User: How does this starting design, a 72-residue minibinder, sit on its target, an ATP-binding protein from Helicobacter?

Starting design: NEEEEEESEEAEEVLLEVIILIIRAFILRAKLSGGSPSFSVKEITKEAKEVLSNSKNQKELVEAVKAILAAA

Target: MNSPDVLLDSFKIALVKKDSKLAFSLIERLSLEQIKNSDLNTLLSLKEMIAQSIELLEKEKEELQSQMHKAKQIQKFLS

In silico complex, binder last:
């Protein structure tokens, strides 16, 4: 990853597409050494992008929990 | 100079906030996959303490991680 602008654009794409897998993969590839050396404006942008990525992951968690509840109800009918 | 010091202190505080959010994301992802985040979170926290410049922020990091894990 060569440029903070490219990284931030990638985060924006993942968030617009609501692609939680891509959003998290970008978080995984963050280098703490590179983040340490980032200027304040870049750090503030990363903070916002990561916070929005967490919101996306939390929405996925809520959807998974809802699907598990529905599966439990079907399972009761089958038993 | 004072203006430079204030920007550096603000950057360190935002850096701490970014690191905490990264750790929160790893914990949340591990919960989604049904796994335990203990190894990944431990390694990230250790690395993060090395990039933070003072012991107050290092302590705050450790306390934030504990709080996130307790809430998870």
């Amino acid at each position: 990853m060569n440029s903070p602008d490219v990284l931030l654009d990638s985060f924006k794409i993942a968030l617009v597409k609501k692609d939680s897998k891509l959003a998290f993969s970008l978080i995984e590839r963050l280098s703490l050494e590179q983040i340490k050396n980032s200027d304040l404006n870049t750090l503030l942008s990363l903070k916002e992008m990561i916070a929005q990525s967490i919101e996306l992951l939390e929405k996925e968690k809520e959807e998974l929990q809802s699907q598990m509840h529905k599966a439990k109800q079907i399972q009761k009918f089958l038993s | 100079n004072e203006e430079e010091e204030e920007e550096s202190e603000e950057a360190e505080e935002v850096l701490l906030e970014v690191i905490i959010l990264i750790i929160r994301a790893f914990i949340l992802r591990a919960k989604l996959s049904g796994g335990s985040p203990s190894f990944s979170v431990k390694e990230i926290t250790k690395e993060a303490k090395e990039v933070l410049s003072n012991s107050k922020n290092q302590k705050e990091l450790v306390e934030a991680v504990k709080a996130i894990l307790a809430a998870a």

Reply: The binder's first helix lies along a largely hydrophobic, helical surface. Its Val14 and Leu15 meet the target around Leu43, its Leu21, Ile22 and Ala25 cover target Ile27, Ile50 and Ile54, and its Leu28 and Leu32 reach target Leu57. Binder Glu17 forms a salt bridge with target Lys47, while the second helix rests against target Leu32 and Lys36. All structures and effects on binding here are computed predictions, not measurements.

User: What happens with Ile19→Leu, Leu21→Met, Ile44→Thr and Glu47→Lys in the binder?

Reply: In the first helix, Ile19 grazes target Leu32, and Leu21 lies against target Lys47, Ile50 and Ile54. In the second, Ile44 brushes target Leu32 and Glu47 rests on it. The variant is predicted to weaken binding relative to the parent, meaning the best design so far. Met21 adds target Ala51, but Thr44 and the new lysine make little contact. A looser second helix may contribute, though the edits cannot be separated.

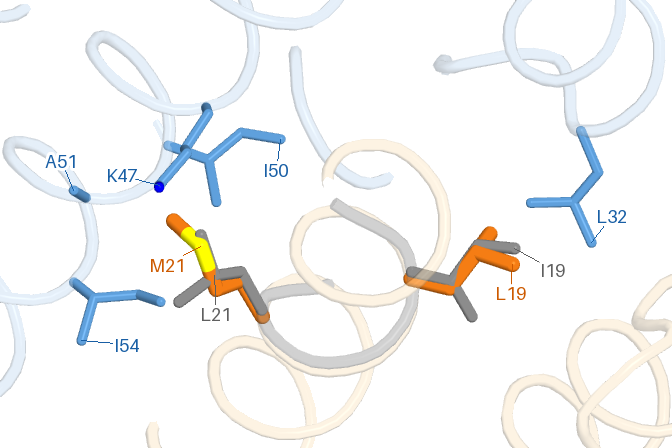
Leu21→Met and Ile19→Leu, with old side chains gray, new ones orange, and target residues including Leu32, Ile50 and Ile54 blue. These views use one predicted model apiece and draw its polar contacts as dashes; a bond that most other predictions lack is treated as absent in the text.

User: What about Glu7→Asn?

Reply: Glu7, early in the first helix, has no lasting target contact. Predicted binding stays about the same. Asn7 makes none either, which probably explains the indifference.

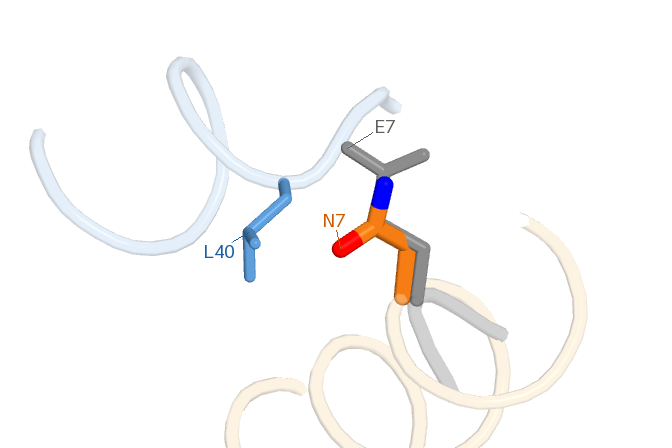
Glu7→Asn, shown with target Leu40.

User: And Lys31→Arg?

Reply: Lys31, late in the first helix, sits near the like-charged target Lys61. The variant scores level with the parent. Arg31 has no stable contact, and a salt bridge appearing between binder Arg24 and target Glu58 brings no evident benefit.

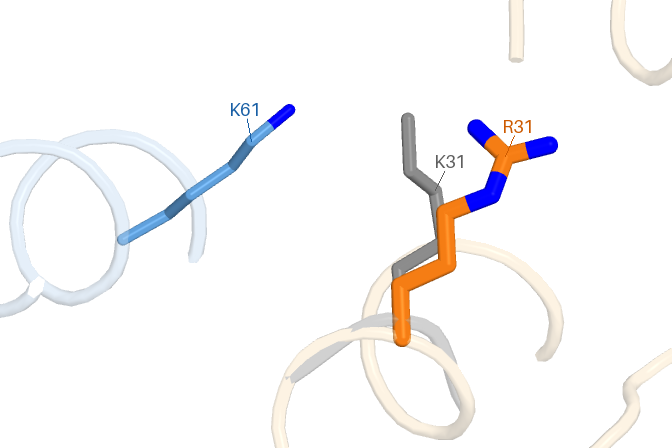
Lys31→Arg, shown with target Lys61.

User: How do Ile22→Leu and Arg29→Lys fare together?

Reply: Ile22 nestles against target Ile27, Leu30 and Ile50, and Arg29 leans on target Phe24. The pair leaves predicted binding essentially unchanged. Leu22 only skims its patch, while Lys29 keeps Phe24 and adds a salt bridge to target Glu28, so a loss and a gain may cancel.

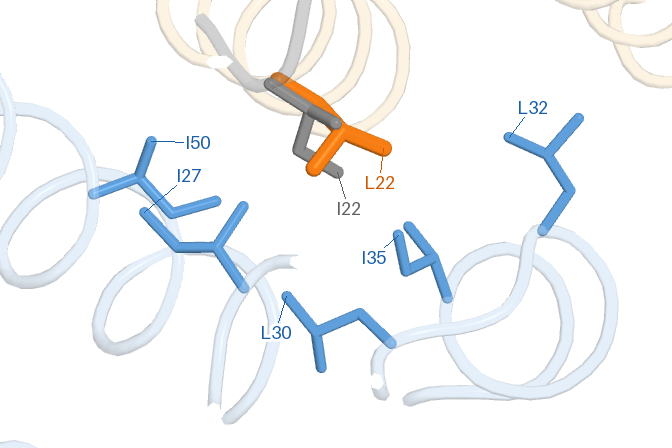
Ile22→Leu among target Ile27, Leu30 and Ile50.

User: What does Glu10→Ala do?

Reply: Glu10 rests against target Leu40. Shortening it has no clear effect on predicted binding. Ala10 hardly reaches that leucine, suggesting the contact is dispensable.

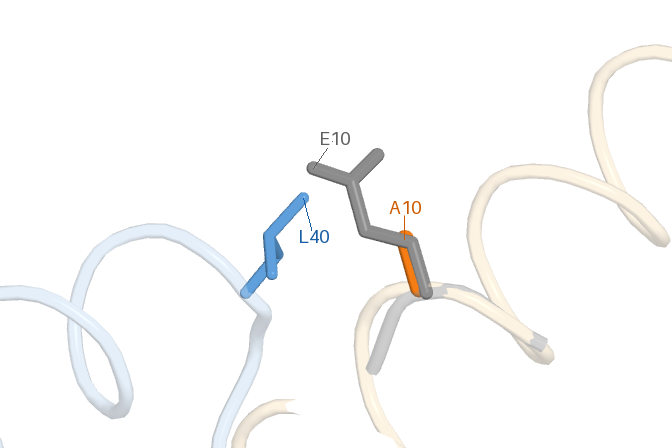
Glu10→Ala beside target Leu40.

User: And Ala11→Glu with Ala67→Glu?

Reply: Ala11 lightly touches target Leu40 and Leu43, while Ala67, in the third helix, has no regular partner on the target. This variant scores about the same as the parent. Glu11 settles against Leu40, apparently to little advantage, and Glu67 stays out of contact.

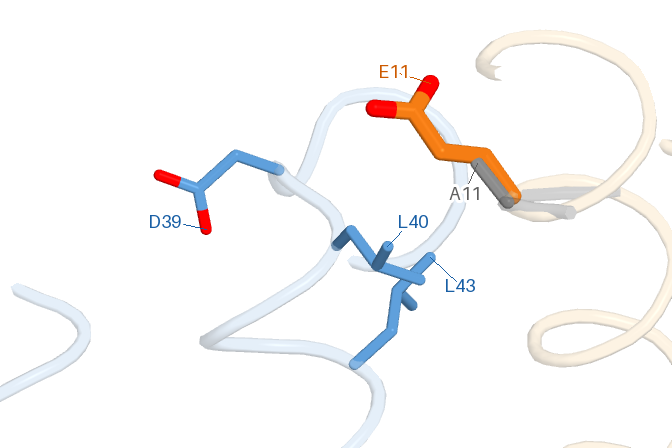
Ala11→Glu with target Asp39, Leu40 and Leu43.

User: What about Leu15→Glu?

Reply: Leu15 lies against target Ile35, Lys36 and Leu43. Binding is predicted to hold steady, so the starting design remains the parent. Glu15 only grazes all three, but binder Val18 picks up target Ile35 and binder Arg24 pairs with target Glu58, which may compensate.

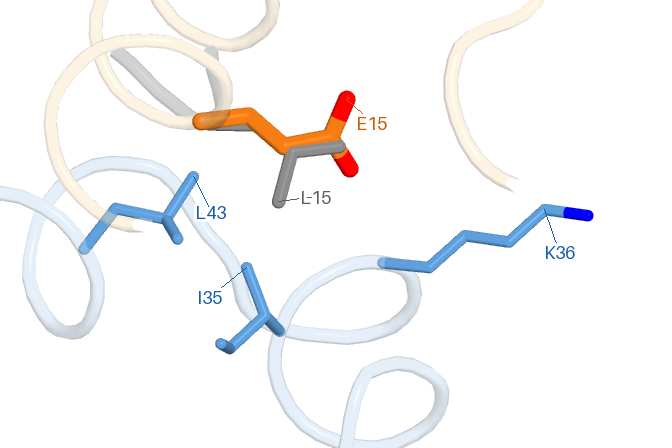
Leu15→Glu facing target Ile35, Lys36 and Leu43.

User: How does Val18→Ile do?

Reply: Val18, midway along the first helix, contacts target Lys47. The edit is predicted to strengthen binding and is carried forward. Ile18 keeps that contact and reaches target Leu43 and Leu46. Its extra carbon probably fills hydrophobic space that valine left open, outweighing some contacts lost by its neighbours.

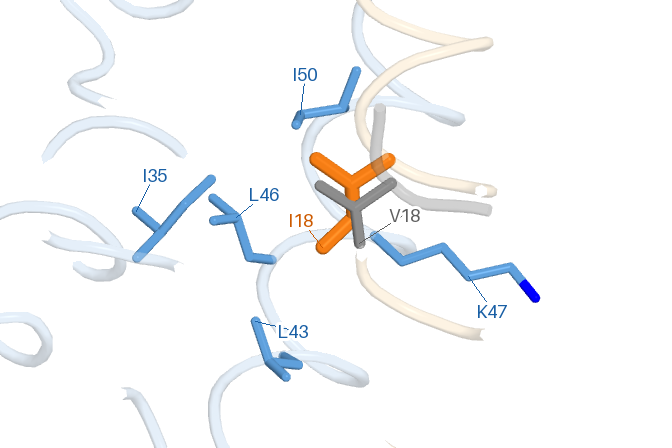
Val18→Ile among target Leu43, Leu46 and Lys47.

User: What comes of Glu10→His, Leu15→Phe, Arg24→Lys and Ala25→Phe?

Reply: In this parent, Glu10 touches target Leu40, Leu15 meets target Ile35 and Lys36, Arg24 contacts target Ile54 and pairs with Glu58, and Ala25 faces target Phe24 and Ile27. The variant scores below the parent. His10 keeps its contact, Phe15 adds target Leu32, Lys24 loses the salt bridge, and Phe25 extends to target Ser53, Ile54 and Leu57. A ring replacing a closely fitted alanine may crowd the interface, though no edit is isolated.

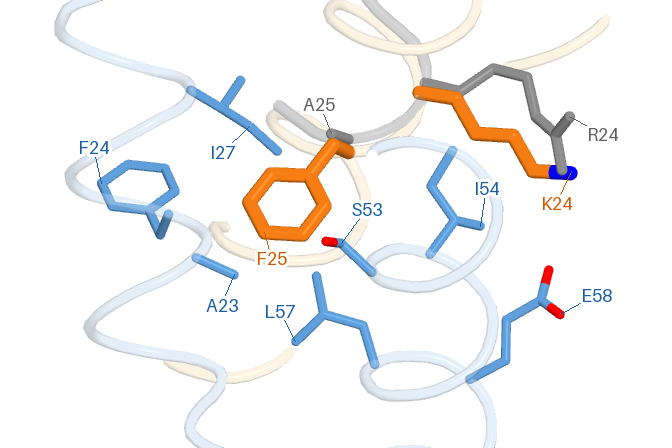
Ala25→Phe and Arg24→Lys with target Phe24, Ile27, Ile54 and Glu58.

User: And Ala11→Lys with Leu32→Ile?

Reply: Ala11 brushes target Leu40 and Leu43, and binder Leu32 now rests on target Lys61. Together the edits are predicted to improve binding, and both join the parent. Lys11 hydrogen-bonds to the backbone of Ser38 in a target loop and lies along target Asp39, Leu40 and Leu43. Ile32 contacts target Leu57, Glu60 and Lys61. Lysine's long stem and polar tip seem suited to the edge of a hydrophobic patch, but either edit could supply the gain.

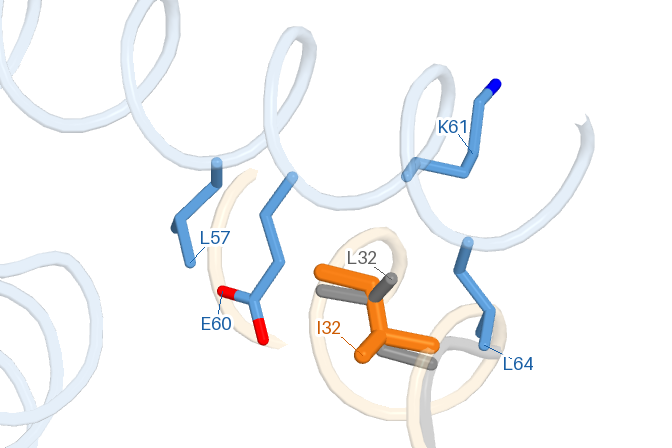
Leu32→Ile against target Leu57, Glu60 and Lys61.

User: What does Arg29→Lys do alone?

Reply: Arg29 touches target Phe24 and, in this parent, forms a salt bridge with target Glu60. There is no real shift in predicted binding. Lys29 retains Phe24 without the bridge, which therefore seems to count for little.

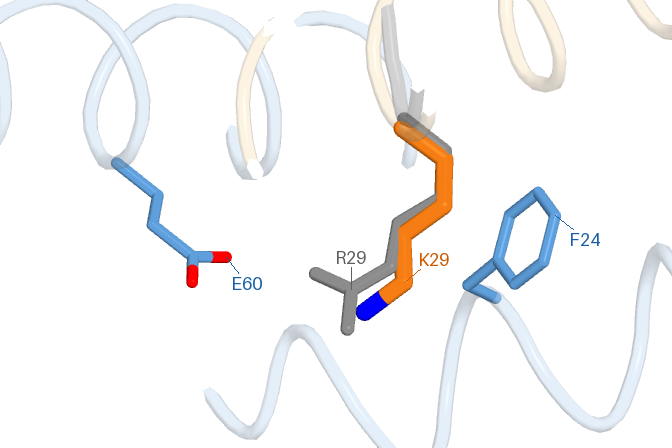
Arg29→Lys with target Phe24 and Glu60.

User: How about Leu15→Arg, Ile19→Met, Leu21→Phe and Ile32→Tyr?

Reply: Leu15 contacts target Ile35 and Lys36, and Ile19 target Leu32. Leu21 covers target Ile50, Ala51 and Ile54, and Ile32 target Leu57, Glu60 and Lys61. The combination is predicted to impair binding severely. Arg15 hydrogen-bonds to the target backbone at Ile35 and Lys36, Met19 keeps its partner, and Phe21 adds target Lys47. However, Tyr32 retains only Lys61, and binder Lys11 loses its hydrogen bond. The larger side chains may collectively keep the helix from seating well.

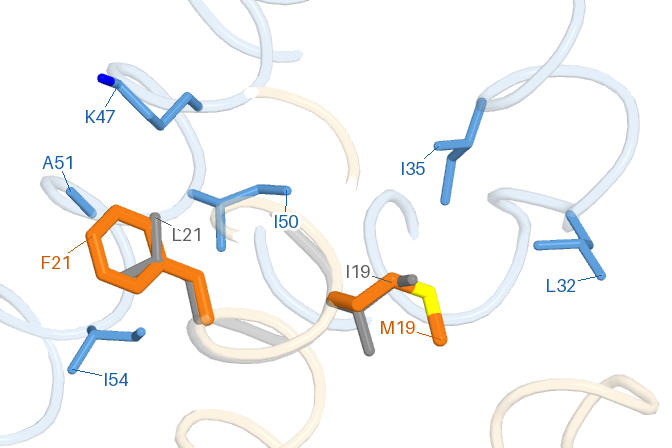
Leu21→Phe and Ile19→Met with target Leu32, Lys47, Ile50 and Ile54.

User: What about Lys11→His, Ala25→Leu, Ile44→Thr and Ala48→Tyr?

Reply: Lys11 engages target Ser38, Asp39, Leu40 and Leu43, Ala25 faces target Phe24 and Ile27, and Ile44 and Ala48 skim target Leu32 from the second helix. The variant scores far below the parent. His11 keeps the hydrogen bond but loses Asp39 and Leu40, Thr44 falls out of contact, and Tyr48 leans on target Leu32. Leu25 extends to target Ser53, Ile54 and Leu57, as phenylalanine did. Crowding there is again plausible, although Ile44→Thr also appeared in an earlier setback.

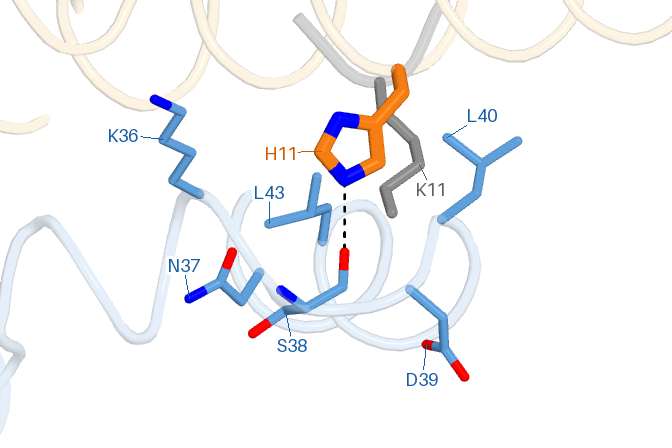
Lys11→His beside target Ser38, Asp39, Leu40 and Leu43.

User: And Glu7→Leu with Glu10→Ala?

Reply: Glu7 just reaches target Leu40, while Glu10 sits against it. The variant is on a par with the parent in predicted binding. Leu7 takes up the contact that Ala10 largely gives away, probably an even trade.

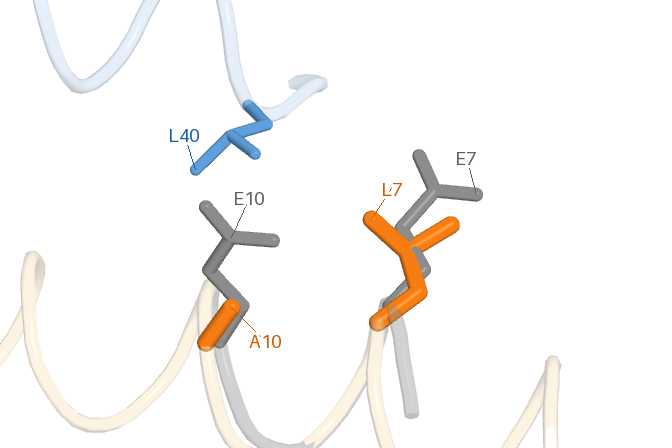
Glu7→Leu and Glu10→Ala around target Leu40.

User: What happens with Leu21→Ala, Leu28→Ile, Arg29→Gln and Ala48→Gly?

Reply: Leu21 covers target Ile50, Ala51 and Ile54, and Leu28 meets target Ile54, Leu57, Glu58 and Lys61. Arg29 engages target Phe24 and Glu60, and Ala48 grazes target Leu32. This variant scores above the parent, and all four edits are kept. Ala21 only brushes Ile50 and Ile54, Ile28 lets go of Ile54, Gln29 keeps Phe24 without the salt bridge, and Gly48 remains marginal. These mostly reduced contacts do not explain the gain, though less bulk might let the helices settle more comfortably.

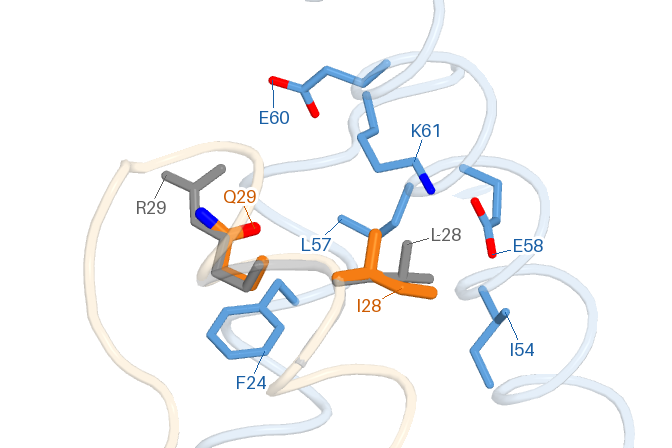
Leu28→Ile and Arg29→Gln with target Phe24, Leu57, Glu58 and Lys61.

User: What does Gln29→Phe do?

Reply: Gln29 rests on target Phe24. Predicted binding is much the same, so the parent keeps glutamine. Phe29 touches the same ring, suggesting that this contact has no special need for an aromatic partner.

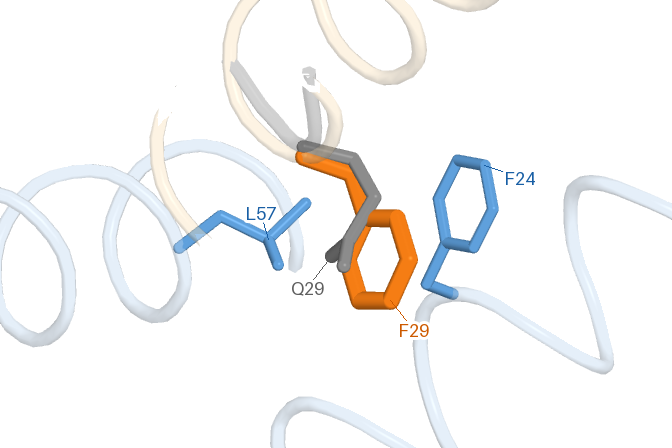
Gln29→Phe with target Phe24 and Leu57.

User: Which design is best overall?

Reply: It is the one carrying Ala11→Lys, Val18→Ile, Leu21→Ala, Leu28→Ile, Arg29→Gln, Leu32→Ile and Ala48→Gly. It scores far above the start, and its interface is predicted with confidence.

Its sequence is: NEEEEEESEEKEEVLLEIIIAIIRAFIIQAKISGGSPSFSVKEITKEGKEVLSNSKNQKELVEAVKAILAAA

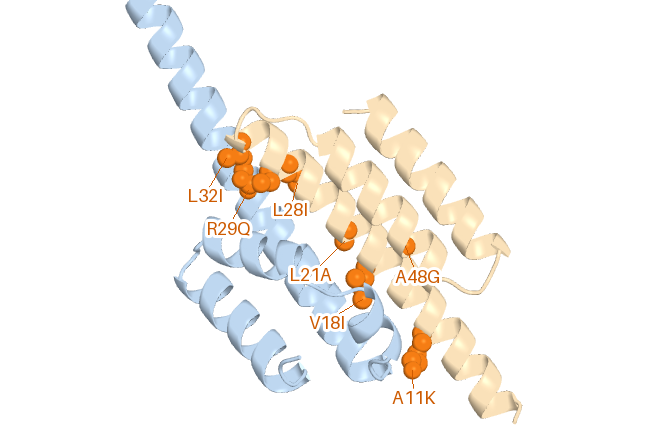
The whole final complex, with the target pale blue, the binder pale orange and side chains that differ from the start as orange spheres.

User: So what does this target want from a binder?

Reply: The predictions favor a long helix presenting medium-sized hydrophobic side chains. The clearest case is binder Ile18, against target Leu43, Leu46 and Lys47, supported by Val14, Ile22, Phe26 and the Glu17 salt bridge from the same binder helix. Toward its ends, Lys11 at the target's Ser38 loop and Ile32 by target Leu57 are favored as a pair. Binder Glu47 and Val51 add second-helix contact around target Leu32.

Small side chains seem preferable at binder positions 21 and 25, where the best design has alanines. Methionine or phenylalanine at 21, leucine or phenylalanine at 25, and threonine at 44 look worth avoiding, though each appeared only alongside other edits. Binder positions 7, 10, 29 and 31 tolerate substitution. Extra contacts or peripheral salt bridges do not reliably improve predicted binding, which appears to depend more on matching each side chain to the space available.